# Side-chain changes in a minibinder against a Rhizoctonia solani GST-domain protein

The target was a GST C-terminal domain-containing protein from Rhizoctonia solani, possibly a single domain of it, and the binder was a 67-residue miniprotein.

Target sequence: MTEMVAIALYLLEHHGKGTTWDIHTLRPSQLAAFYRWFIFIPANVYPTITVVEFPGRFMRVPADSPIDSKTVESWVTDGTFIKQGEIWKLMEQEMTKGLQDGVFLLGTEEPTLLDVLVALIAQWPPNPRYIWLEENCPKLVNNTRKTLKSKVIGDAFRGGGLNAFL

Starting binder sequence: FHFSRPESLFILIIIYLIADDLFKNSKGISKDTAREFIRILDDIFEDDPDLREFRRRIESRILDILR

Computed backbone of the complex, before any changes:
């Protein structure tokens, strides 16, 4: 998890300079917000995606339990979806606070890798699926749609089989 | 090392985006940059056929530069 952020920042530091992805062209407050959310998402969102996919890795049902393991897995999954929803609502409120139309999440005229990261995690929405995001996180969904309208970003997502909000 | 599918996709997308900008908006990718991208791509765990194909396409484009 944390290695992903380290690799991403390494790539930006050593290979992103002078590209449109260079975060050091951001104003200090924008760069601080970039680091905050670039770390927040892998630390808080990604673990919940893993628990939803592999609930059995995060629980142990004793062999003599009267409760079926599938039932316990559904309890873990249901509780994790609630937590995902809380995290997404926090991001909707705090990432988009004061955000004007026509700009991306850091107030930039072009997307940054933060916009790309948010668009990526939107591929694993809280339950219910994508409709929940549209109803509860409309500013982040709108920003995701704008981000994916960029040809290069949209092509990358299609290449990876990531088709939500395209 | 092992990444989940979402982690692998993020790294692949970052490499894709940086490489695309370097191809279109600068004088290309240096051999050191290309080797570093290939090294990272080789370390990505791939158990999904779509992920494997995406990685291969990115890798192939980068390898053409090393020739």
């Amino acid at each position: 998890m944390t290695e992903m952020v380290a690799i991403a920042l390494y790539l930006l530091e050593h290979h992103g300079k002078g590209t449109t992805w260079d975060i050091h062209t951001l104003r200090p407050s924008q760069l601080a917000a970039f680091y905050r959310w670039f770390i927040f998402i892998p630390a808080n969102v990604y673990p919940t995606i893993t628990v939803v996919e592999f609930p059995g890795r995060f629980m142990r049902v004793p062999a003599d339990s009267p409760i079926d393991s599938k039932t316990v897995e559904s309890w873990v999954t249901d509780g994790t979806f609630i937590k995902q929803g809380e995290i997404w609502k926090l991001m909707e409120q705090e990432m988009t606070k004061g955000l004007q139309d026509g700009v991306f999440l850091l107030g930039t005229e072009e997307p940054t890798l933060l916009d790309v990261l948010v668009a990526l995690i939107a591929q694993w929405p809280p339950n219910p699926r994508y409709i929940w995001l549209e109803e509860n996180c409309p500013k982040l969904v709108n920003n995701t749609r704008k981000t994916l309208k960029s040809k290069v970003i949209g092509d990358a997502f299609r290449g990876g089989g990531l088709n939500a909000f395209l | 090392f092992h990444f989940s599918r979402p982690e692998s996709l993020f790294i692949l997308i970052i490499i894709y985006l940086i490489a695309d900008d370097l191809f279109k908006n600068s004088k290309g990718i240096s051999k050191d940059t290309a080797r570093e991208f290939i090294r990272i791509l080789d370390d990505i765990f791939e158990d999904d056929p779509d992920l494997r194909e995406f990685r291969r396409r990115i890798e192939s484009r980068i390898l053409d530069i090393l020739r």

The site was largely helical and hydrophobic. The binder's first helix lay between one stretch of target residues, including Met4, Ile7, Leu11 and His15, and another running from Val152 to Leu162, with Leu113, Leu117 and Leu120 also in contact. Its second helix covered target Leu11 and His15, and its third reached target Ala156, Gly159 and Gly160.

All structures and shifts in binding described here were computed, not measured. Each step changed the binder and was compared with the baseline, the best design up to that point.

## Step 1: Ile18→Leu

With Ile18→Leu, binding was expected to stay level with the baseline. Isoleucine in the first helix rested against target Leu11 and His15. Leucine, equal in size but differently branched, kept both and reached target Trp21. The extra contact brought no evident benefit, and Ile18 stayed.

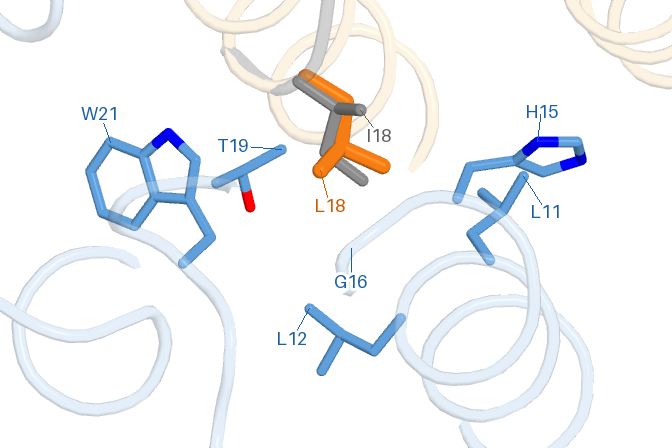
Ile18→Leu near target Leu11, His15 and Trp21, with the old side chain gray, the new one orange and target residues blue. In every panel, a dashed line is a polar contact in that particular model; the description keeps to bonds found in a majority of the models.

## Step 2: Arg5→Trp and Leu17→Val

With Arg5→Trp and Leu17→Val, the models suggested the binder might well bind less avidly. Position 5 only grazed target Trp124 and Gly160 in either form. Leu17 had nestled among target Trp21, Val116, Val152 and Ile153; the shorter valine kept the backbone hydrogen bond to Trp21 but lost Val116 and Ile153. An underfilled pocket was a plausible cause, though neither change was tested alone. Both were dropped.

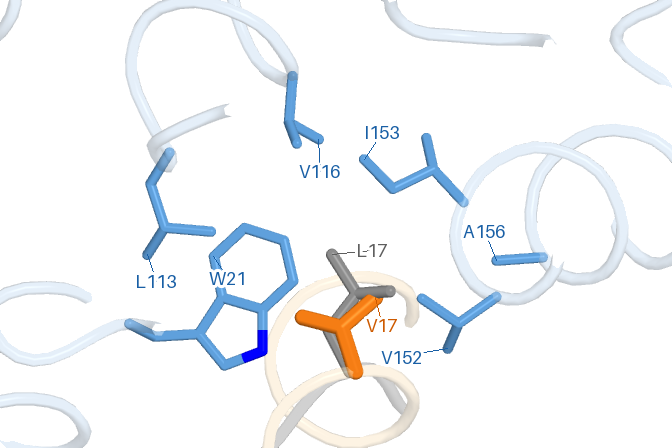
Leu17→Val among target Trp21, Val116, Val152 and Ile153.

## Step 3: Phe10→Asn and Ile18→Lys

For binding, Phe10→Asn with Ile18→Lys was predicted to be severely detrimental, and the variant could not be placed reliably on the target. Phe10 had sat among target Met4, Phe38, Leu117 and Leu120, and Ile18 against Leu11 and His15. Burying an amide or a charge in such surroundings usually costs energy, so either change could have been responsible. Neither was kept.

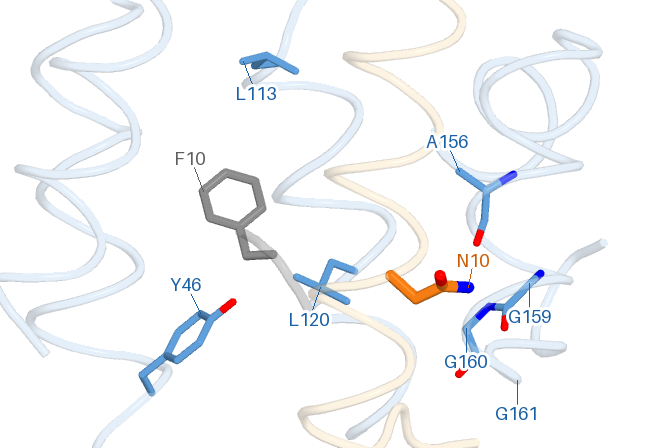
Phe10→Asn near target Tyr46, Leu113 and Leu120, with the variant laid onto the earlier design's pose.

## Step 4: Phe37→Tyr and Phe54→Lys

Once Phe37→Tyr and Phe54→Lys were introduced, binding was expected to decrease. Tyrosine in the second helix preserved the contacts with target Leu11 and His15. In the third helix, Phe54 had covered target Ala156, Gly159 and Gly160, whereas lysine met only Gly160. Glycines expose backbone that a flat ring can cover well, which may explain the loss, although the added hydroxyl at 37 could also have mattered. The pair was discarded.

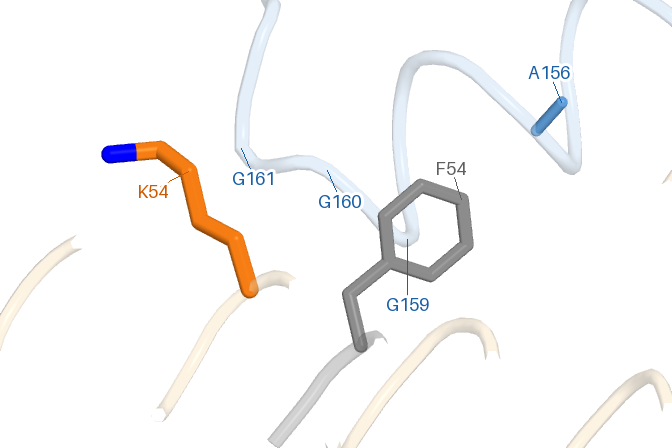
Phe54→Lys beside target Ala156, Gly159 and Gly160.

## Step 5: Leu9→Phe and Ile14→Phe

With Leu9→Phe and Ile14→Phe, the modelled binder appeared to hold the target less tightly. Position 9 traded target Trp124 for Leu120. Position 14 added target Leu12 to Ala8, Leu11 and Leu113, while binder Ile18 lost touch with target Leu11. The rings may have been too bulky for spaces already well filled, and the baseline stood.

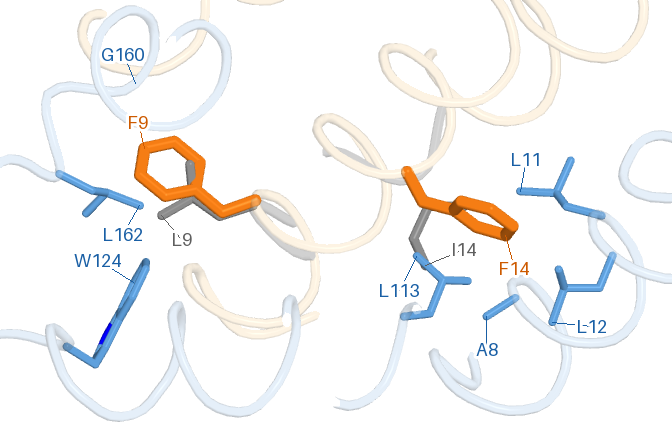
Ile14→Phe and Leu9→Phe with target Ala8, Leu11, Leu113, Trp124 and Leu162.

## Step 6: Arg5→Asn and Asp21→Met

Arg5→Asn with Asp21→Met was computed to be detrimental to binding. Asparagine gave up the faint contacts of Arg5. Asp21, late in the first helix, had hydrogen-bonded to the side chain and backbone of target Thr20; methionine still touched Thr19 and Thr20 but lost those bonds. Its long side chain may have suited this polar loop poorly, but the pair left the cause open. Both were rejected.

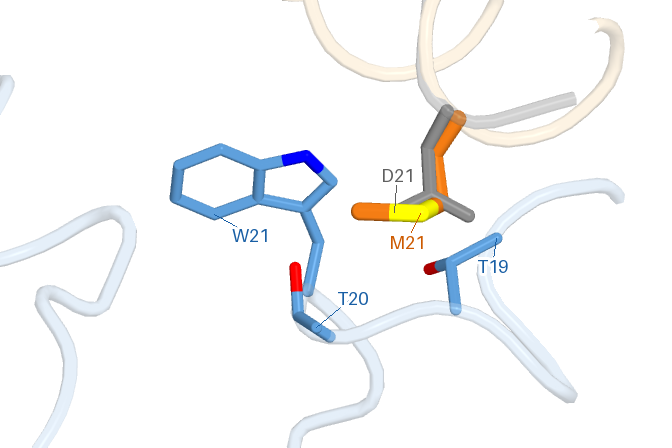
Asp21→Met beside target Thr19, Thr20 and Trp21.

## Step 7: Glu7→Asp and Asp21→Asn

For the variant with Glu7→Asp and Asp21→Asn, binding was expected to match the baseline. The shorter aspartate at 7 stayed against target Met4 and Tyr46 but lost Met1, including a hydrogen bond to its backbone. Asparagine reproduced the bonds of Asp21 to target Thr20. Neither the Met1 bond nor the charge at 21 seemed essential, and the baseline was retained.

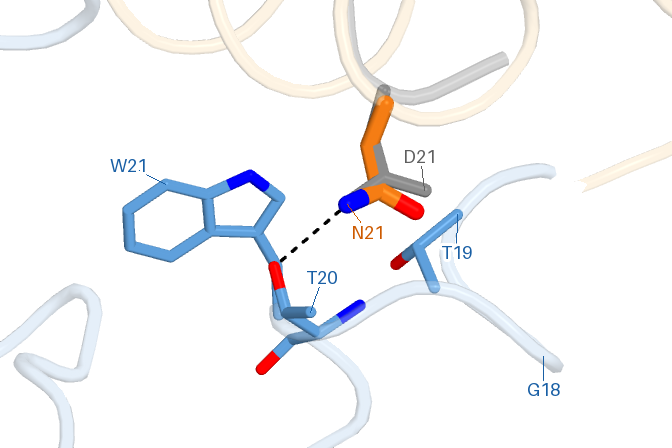
Asp21→Asn beside target Thr19 and Thr20.

## Step 8: Arg5→Lys and Glu59→Val

With Arg5→Lys and Glu59→Val, the predictions suggested the binder might well bind more avidly. Lysine only brushed target Trp124, where arginine had also brushed Gly160. Position 59, in the third helix, made no lasting target contact before or after. The contacts did not explain the gain, and neither change could be credited alone. Both entered the baseline.

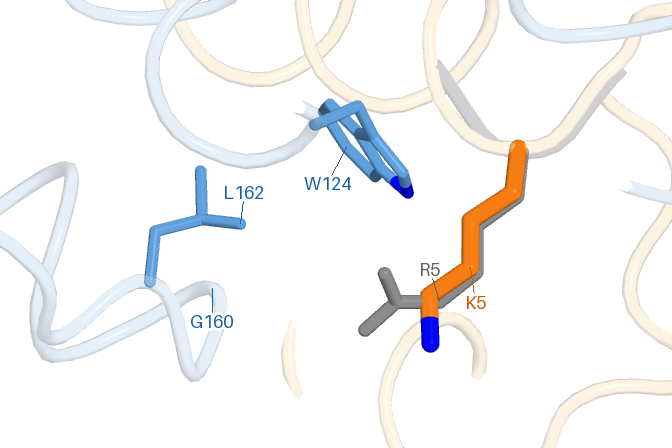
Arg5→Lys near target Trp124, Gly160 and Leu162.

## Step 9: Ile40→Trp

For binding, Ile40→Trp was predicted to be detrimental. Isoleucine in the second helix touched target Leu11, and tryptophan added Ile7. However, binder Glu7, Leu9 and Ile11 lost their packing against target Met1, Trp124 and Met4, respectively. The large ring had probably nudged the first helix out of position, so its local gain came at a wider cost. Ile40 stayed.

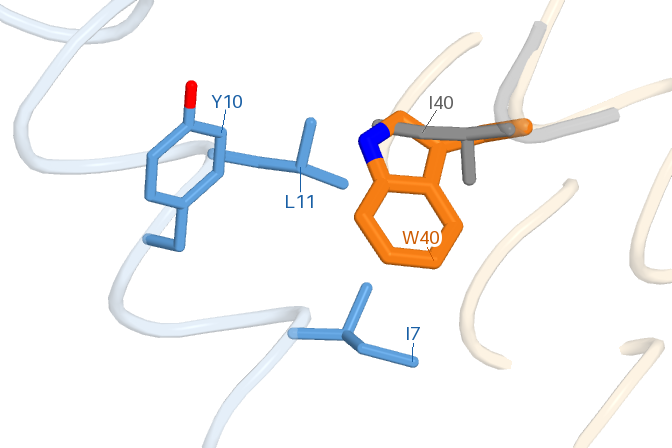
Ile40→Trp against target Ile7, Tyr10 and Leu11.

## Step 10: Phe37→His

Once Phe37→His was made, binding was expected to fall far below the baseline. Histidine still met target His15 but lost Leu11, and the hydrogen bonds from binder Glu7 to target Met1 and binder Thr33 to target His15 disappeared. A smaller, more polar ring was probably a poor cover for the leucine. This single change marked position 37 as sensitive, and it was discarded.

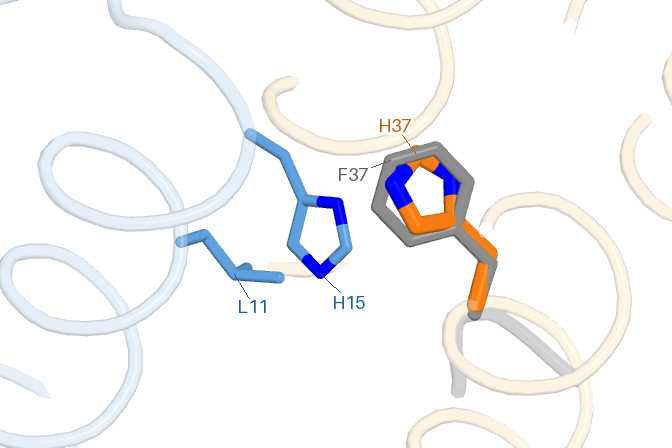
Phe37→His next to target Leu11 and His15.

## Step 11: Phe3→Trp and Phe54→Ile

With Phe3→Trp and Phe54→Ile, the binder was predicted to bind less avidly. Tryptophan in the N-terminal loop kept the contact with target Ile7, but isoleucine merely skimmed target Ala156, Gly159 and Gly160. Together with step 4, this suggested that position 54 needed a broad ring and that hydrophobicity alone was insufficient, though both tests included another change. Neither change was kept.

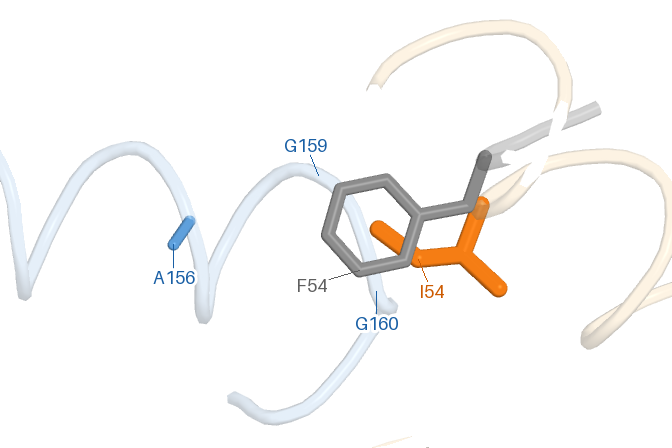
Phe54→Ile opposite target Ala156, Gly159 and Gly160.

## Step 12: Phe37→Trp and Arg57→Lys

Phe37→Trp with Arg57→Lys was computed to be neutral for binding. Tryptophan maintained the packing on target Leu11 and His15 and hydrogen-bonded to His15, while binder Thr33 lost its own bond there. Lysine in the third helix gave up the bond from Arg57 to the backbone of target Gly159. A large ring seemed acceptable at 37, although gains and losses may have cancelled. The baseline stood.

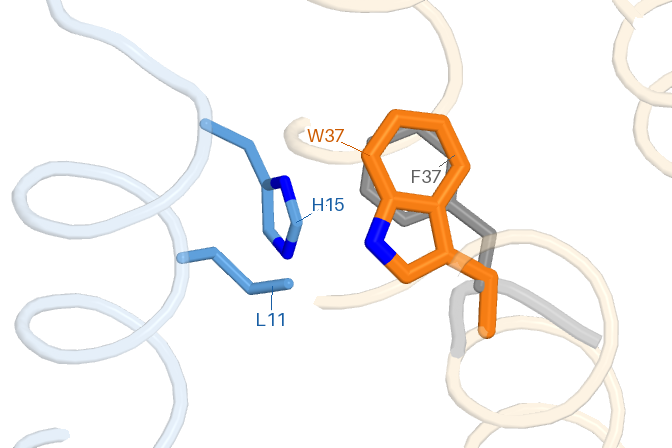
Phe37→Trp against target Leu11 and His15.

## Step 13: Asp21→Ala

With Asp21→Ala in place, binding was expected to increase. Alanine touched only target Thr19, giving up the hydrogen bonds to Thr20, while binder Asn25 gained one to the backbone of target Gly18. A small, helix-favoring residue may have let this end of the helix settle against the loop, as the larger asparagine and methionine perhaps could not. Binder Thr33 again lost its bond to target His15, which therefore looked dispensable. Ala21 joined the baseline.

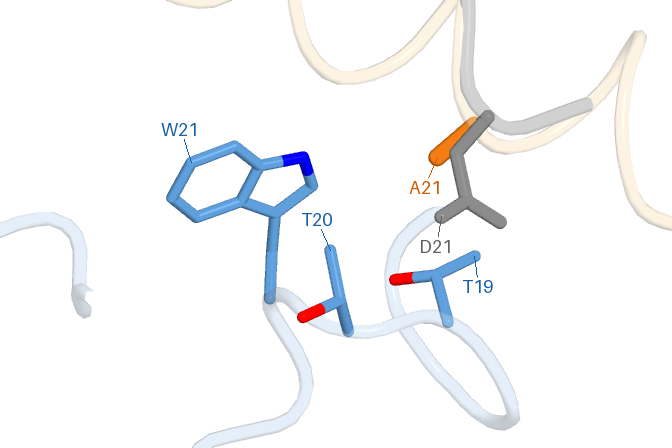
Asp21→Ala beside target Thr19, Thr20 and Trp21.

## Step 14: Asn25→Lys

With Asn25→Lys, the models suggested the binder might well bind just as before. Lysine exchanged the hydrogen bond to the backbone of target Gly18 for one to the backbone of Lys17, while still touching Gly18. One polar link to the loop apparently served as well as another, and Asn25 remained.

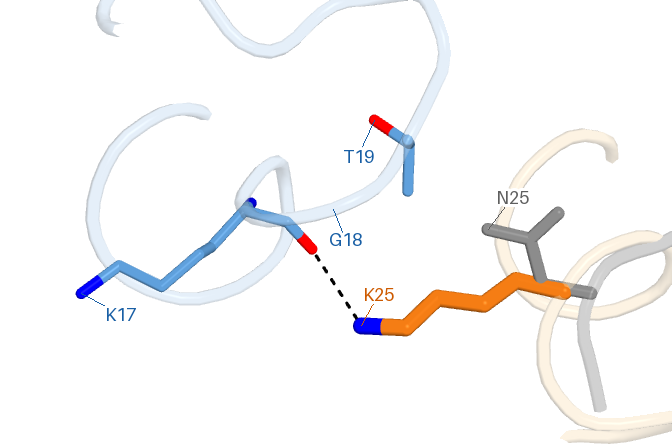
Asn25→Lys near target Lys17, Gly18 and Thr19.

## Step 15: Ile11→Leu and Ile18→Leu

For binding, Ile11→Leu with Ile18→Leu was predicted to be neutral. Leucine at binder position 11 lay against target Met4 and Ile7, as isoleucine had, and Leu18 again added target Trp21. Both positions seemed tolerant of different branching at the same size. The isoleucines were retained.

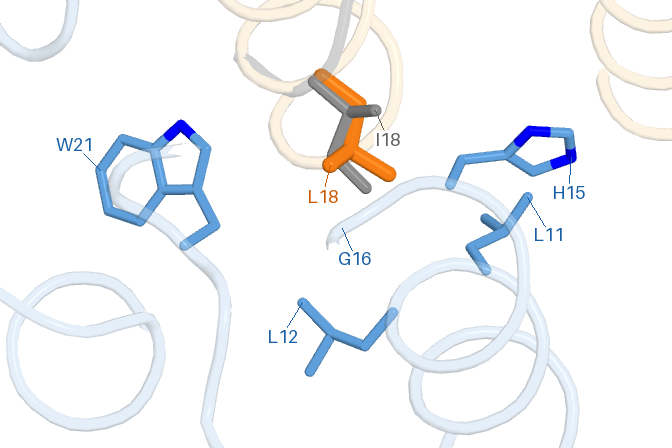
Ile18→Leu near target Leu11, His15 and Trp21.

## Step 16: Arg35→Lys

Once Arg35→Lys was considered, binding was expected to hold level. This second-helix position had no persistent target contact with either side chain, and the change preserved its charge. Contacts shifted around the binder's distant N-terminus without apparent consequence, and Arg35 stayed.

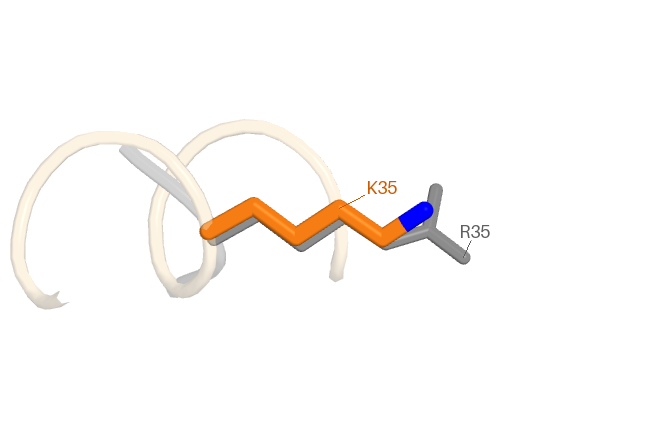
Arg35→Lys, with no target residue close enough to be drawn.

## Step 17: Pro6→Phe and Ile65→Asn

With Pro6→Phe and Ile65→Asn, the modelled binder bound about as avidly as the baseline. Proline, early in the first helix, touched target Tyr46 and Trp124; phenylalanine also reached Met4, Leu120 and Ile121. Position 65 stayed clear of the target. Losses elsewhere, including binder Ile14 against target Leu11, may have offset the new packing. Neither change was adopted.

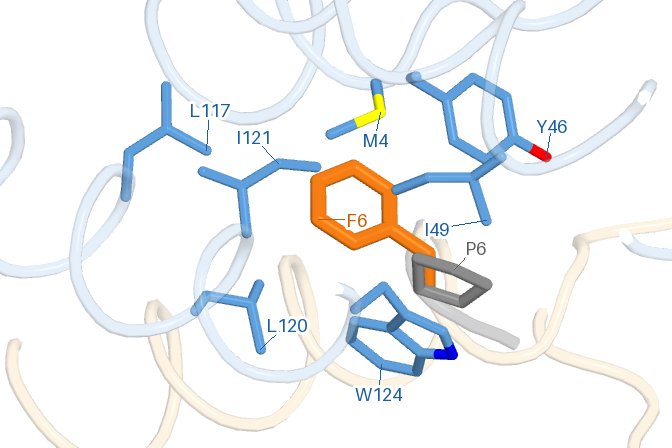
Pro6→Phe among target Met4, Tyr46, Leu120, Ile121 and Trp124.

## Step 18: Pro6→Phe

Pro6→Phe alone was computed to be neutral for binding. The ring made the same added contacts, while binder Glu7 lost target Tyr46. Ile65→Asn was therefore unlikely to have hidden a benefit in step 17. There was room for a ring here but no evident reward, and Pro6 stayed.

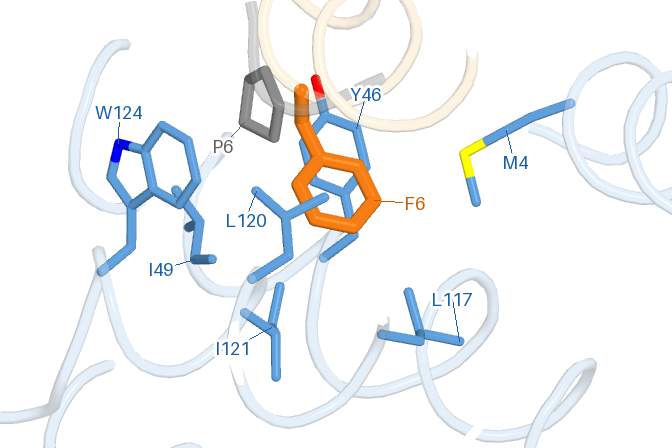
Pro6→Phe near target Met4, Tyr46, Leu120 and Trp124.

## Step 19: Ile18→Leu

With Ile18→Leu made on the current baseline, binding was expected to stay level. Leucine once more added target Trp21 to Leu11 and His15, while binder Glu7 lost target Met1. As in step 1, the two isomers looked interchangeable, and Ile18 was kept.

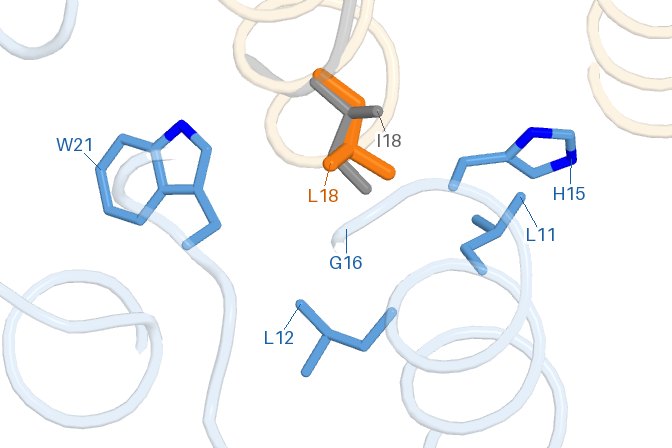
Ile18→Leu beside target Leu11, His15 and Trp21.

## The resulting design

The best design was the baseline set in step 13, carrying Arg5→Lys, Asp21→Ala and Glu59→Val. It was predicted to bind better than the starting design, with a confidently modelled interface.

Final binder sequence: FHFSKPESLFILIIIYLIADALFKNSKGISKDTAREFIRILDDIFEDDPDLREFRRRIVSRILDILR

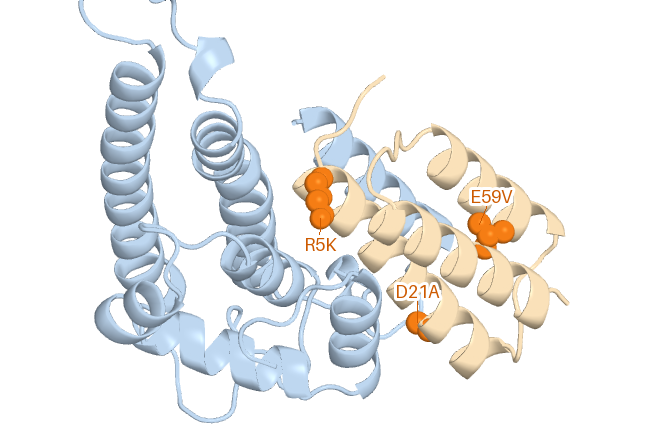
The whole final complex, with the target pale blue, the binder pale orange and side chains that differ from the start as orange spheres.

## What this target wants from a binder

The predictions favored a closely fitted hydrophobic face on the first helix: Phe10 among target Met4, Phe38, Leu117 and Leu120, Leu17 reaching target Val116 and Ile153, and aliphatic residues at binder positions 9 and 14. That evidence came from paired changes. Binder positions 11 and 18 accepted isoleucine or leucine.

On the other helices, they favored a large hydrophobic ring at 37 over target Leu11, isoleucine over tryptophan at 40 and, less certainly, phenylalanine at 54 across target Ala156, Gly159 and Gly160. Beside the target's Gly18–Thr20 loop, alanine did best at binder position 21, and either asparagine or lysine served at 25. Lys5 and Val59 were favored as a pair, for reasons the contacts did not reveal.

The predictions argued against polar residues in the hydrophobic center, histidine at 37, shortening Leu17 and forcing rings into filled spaces. They favored complementary shape over simply adding contacts or preserving every hydrogen bond.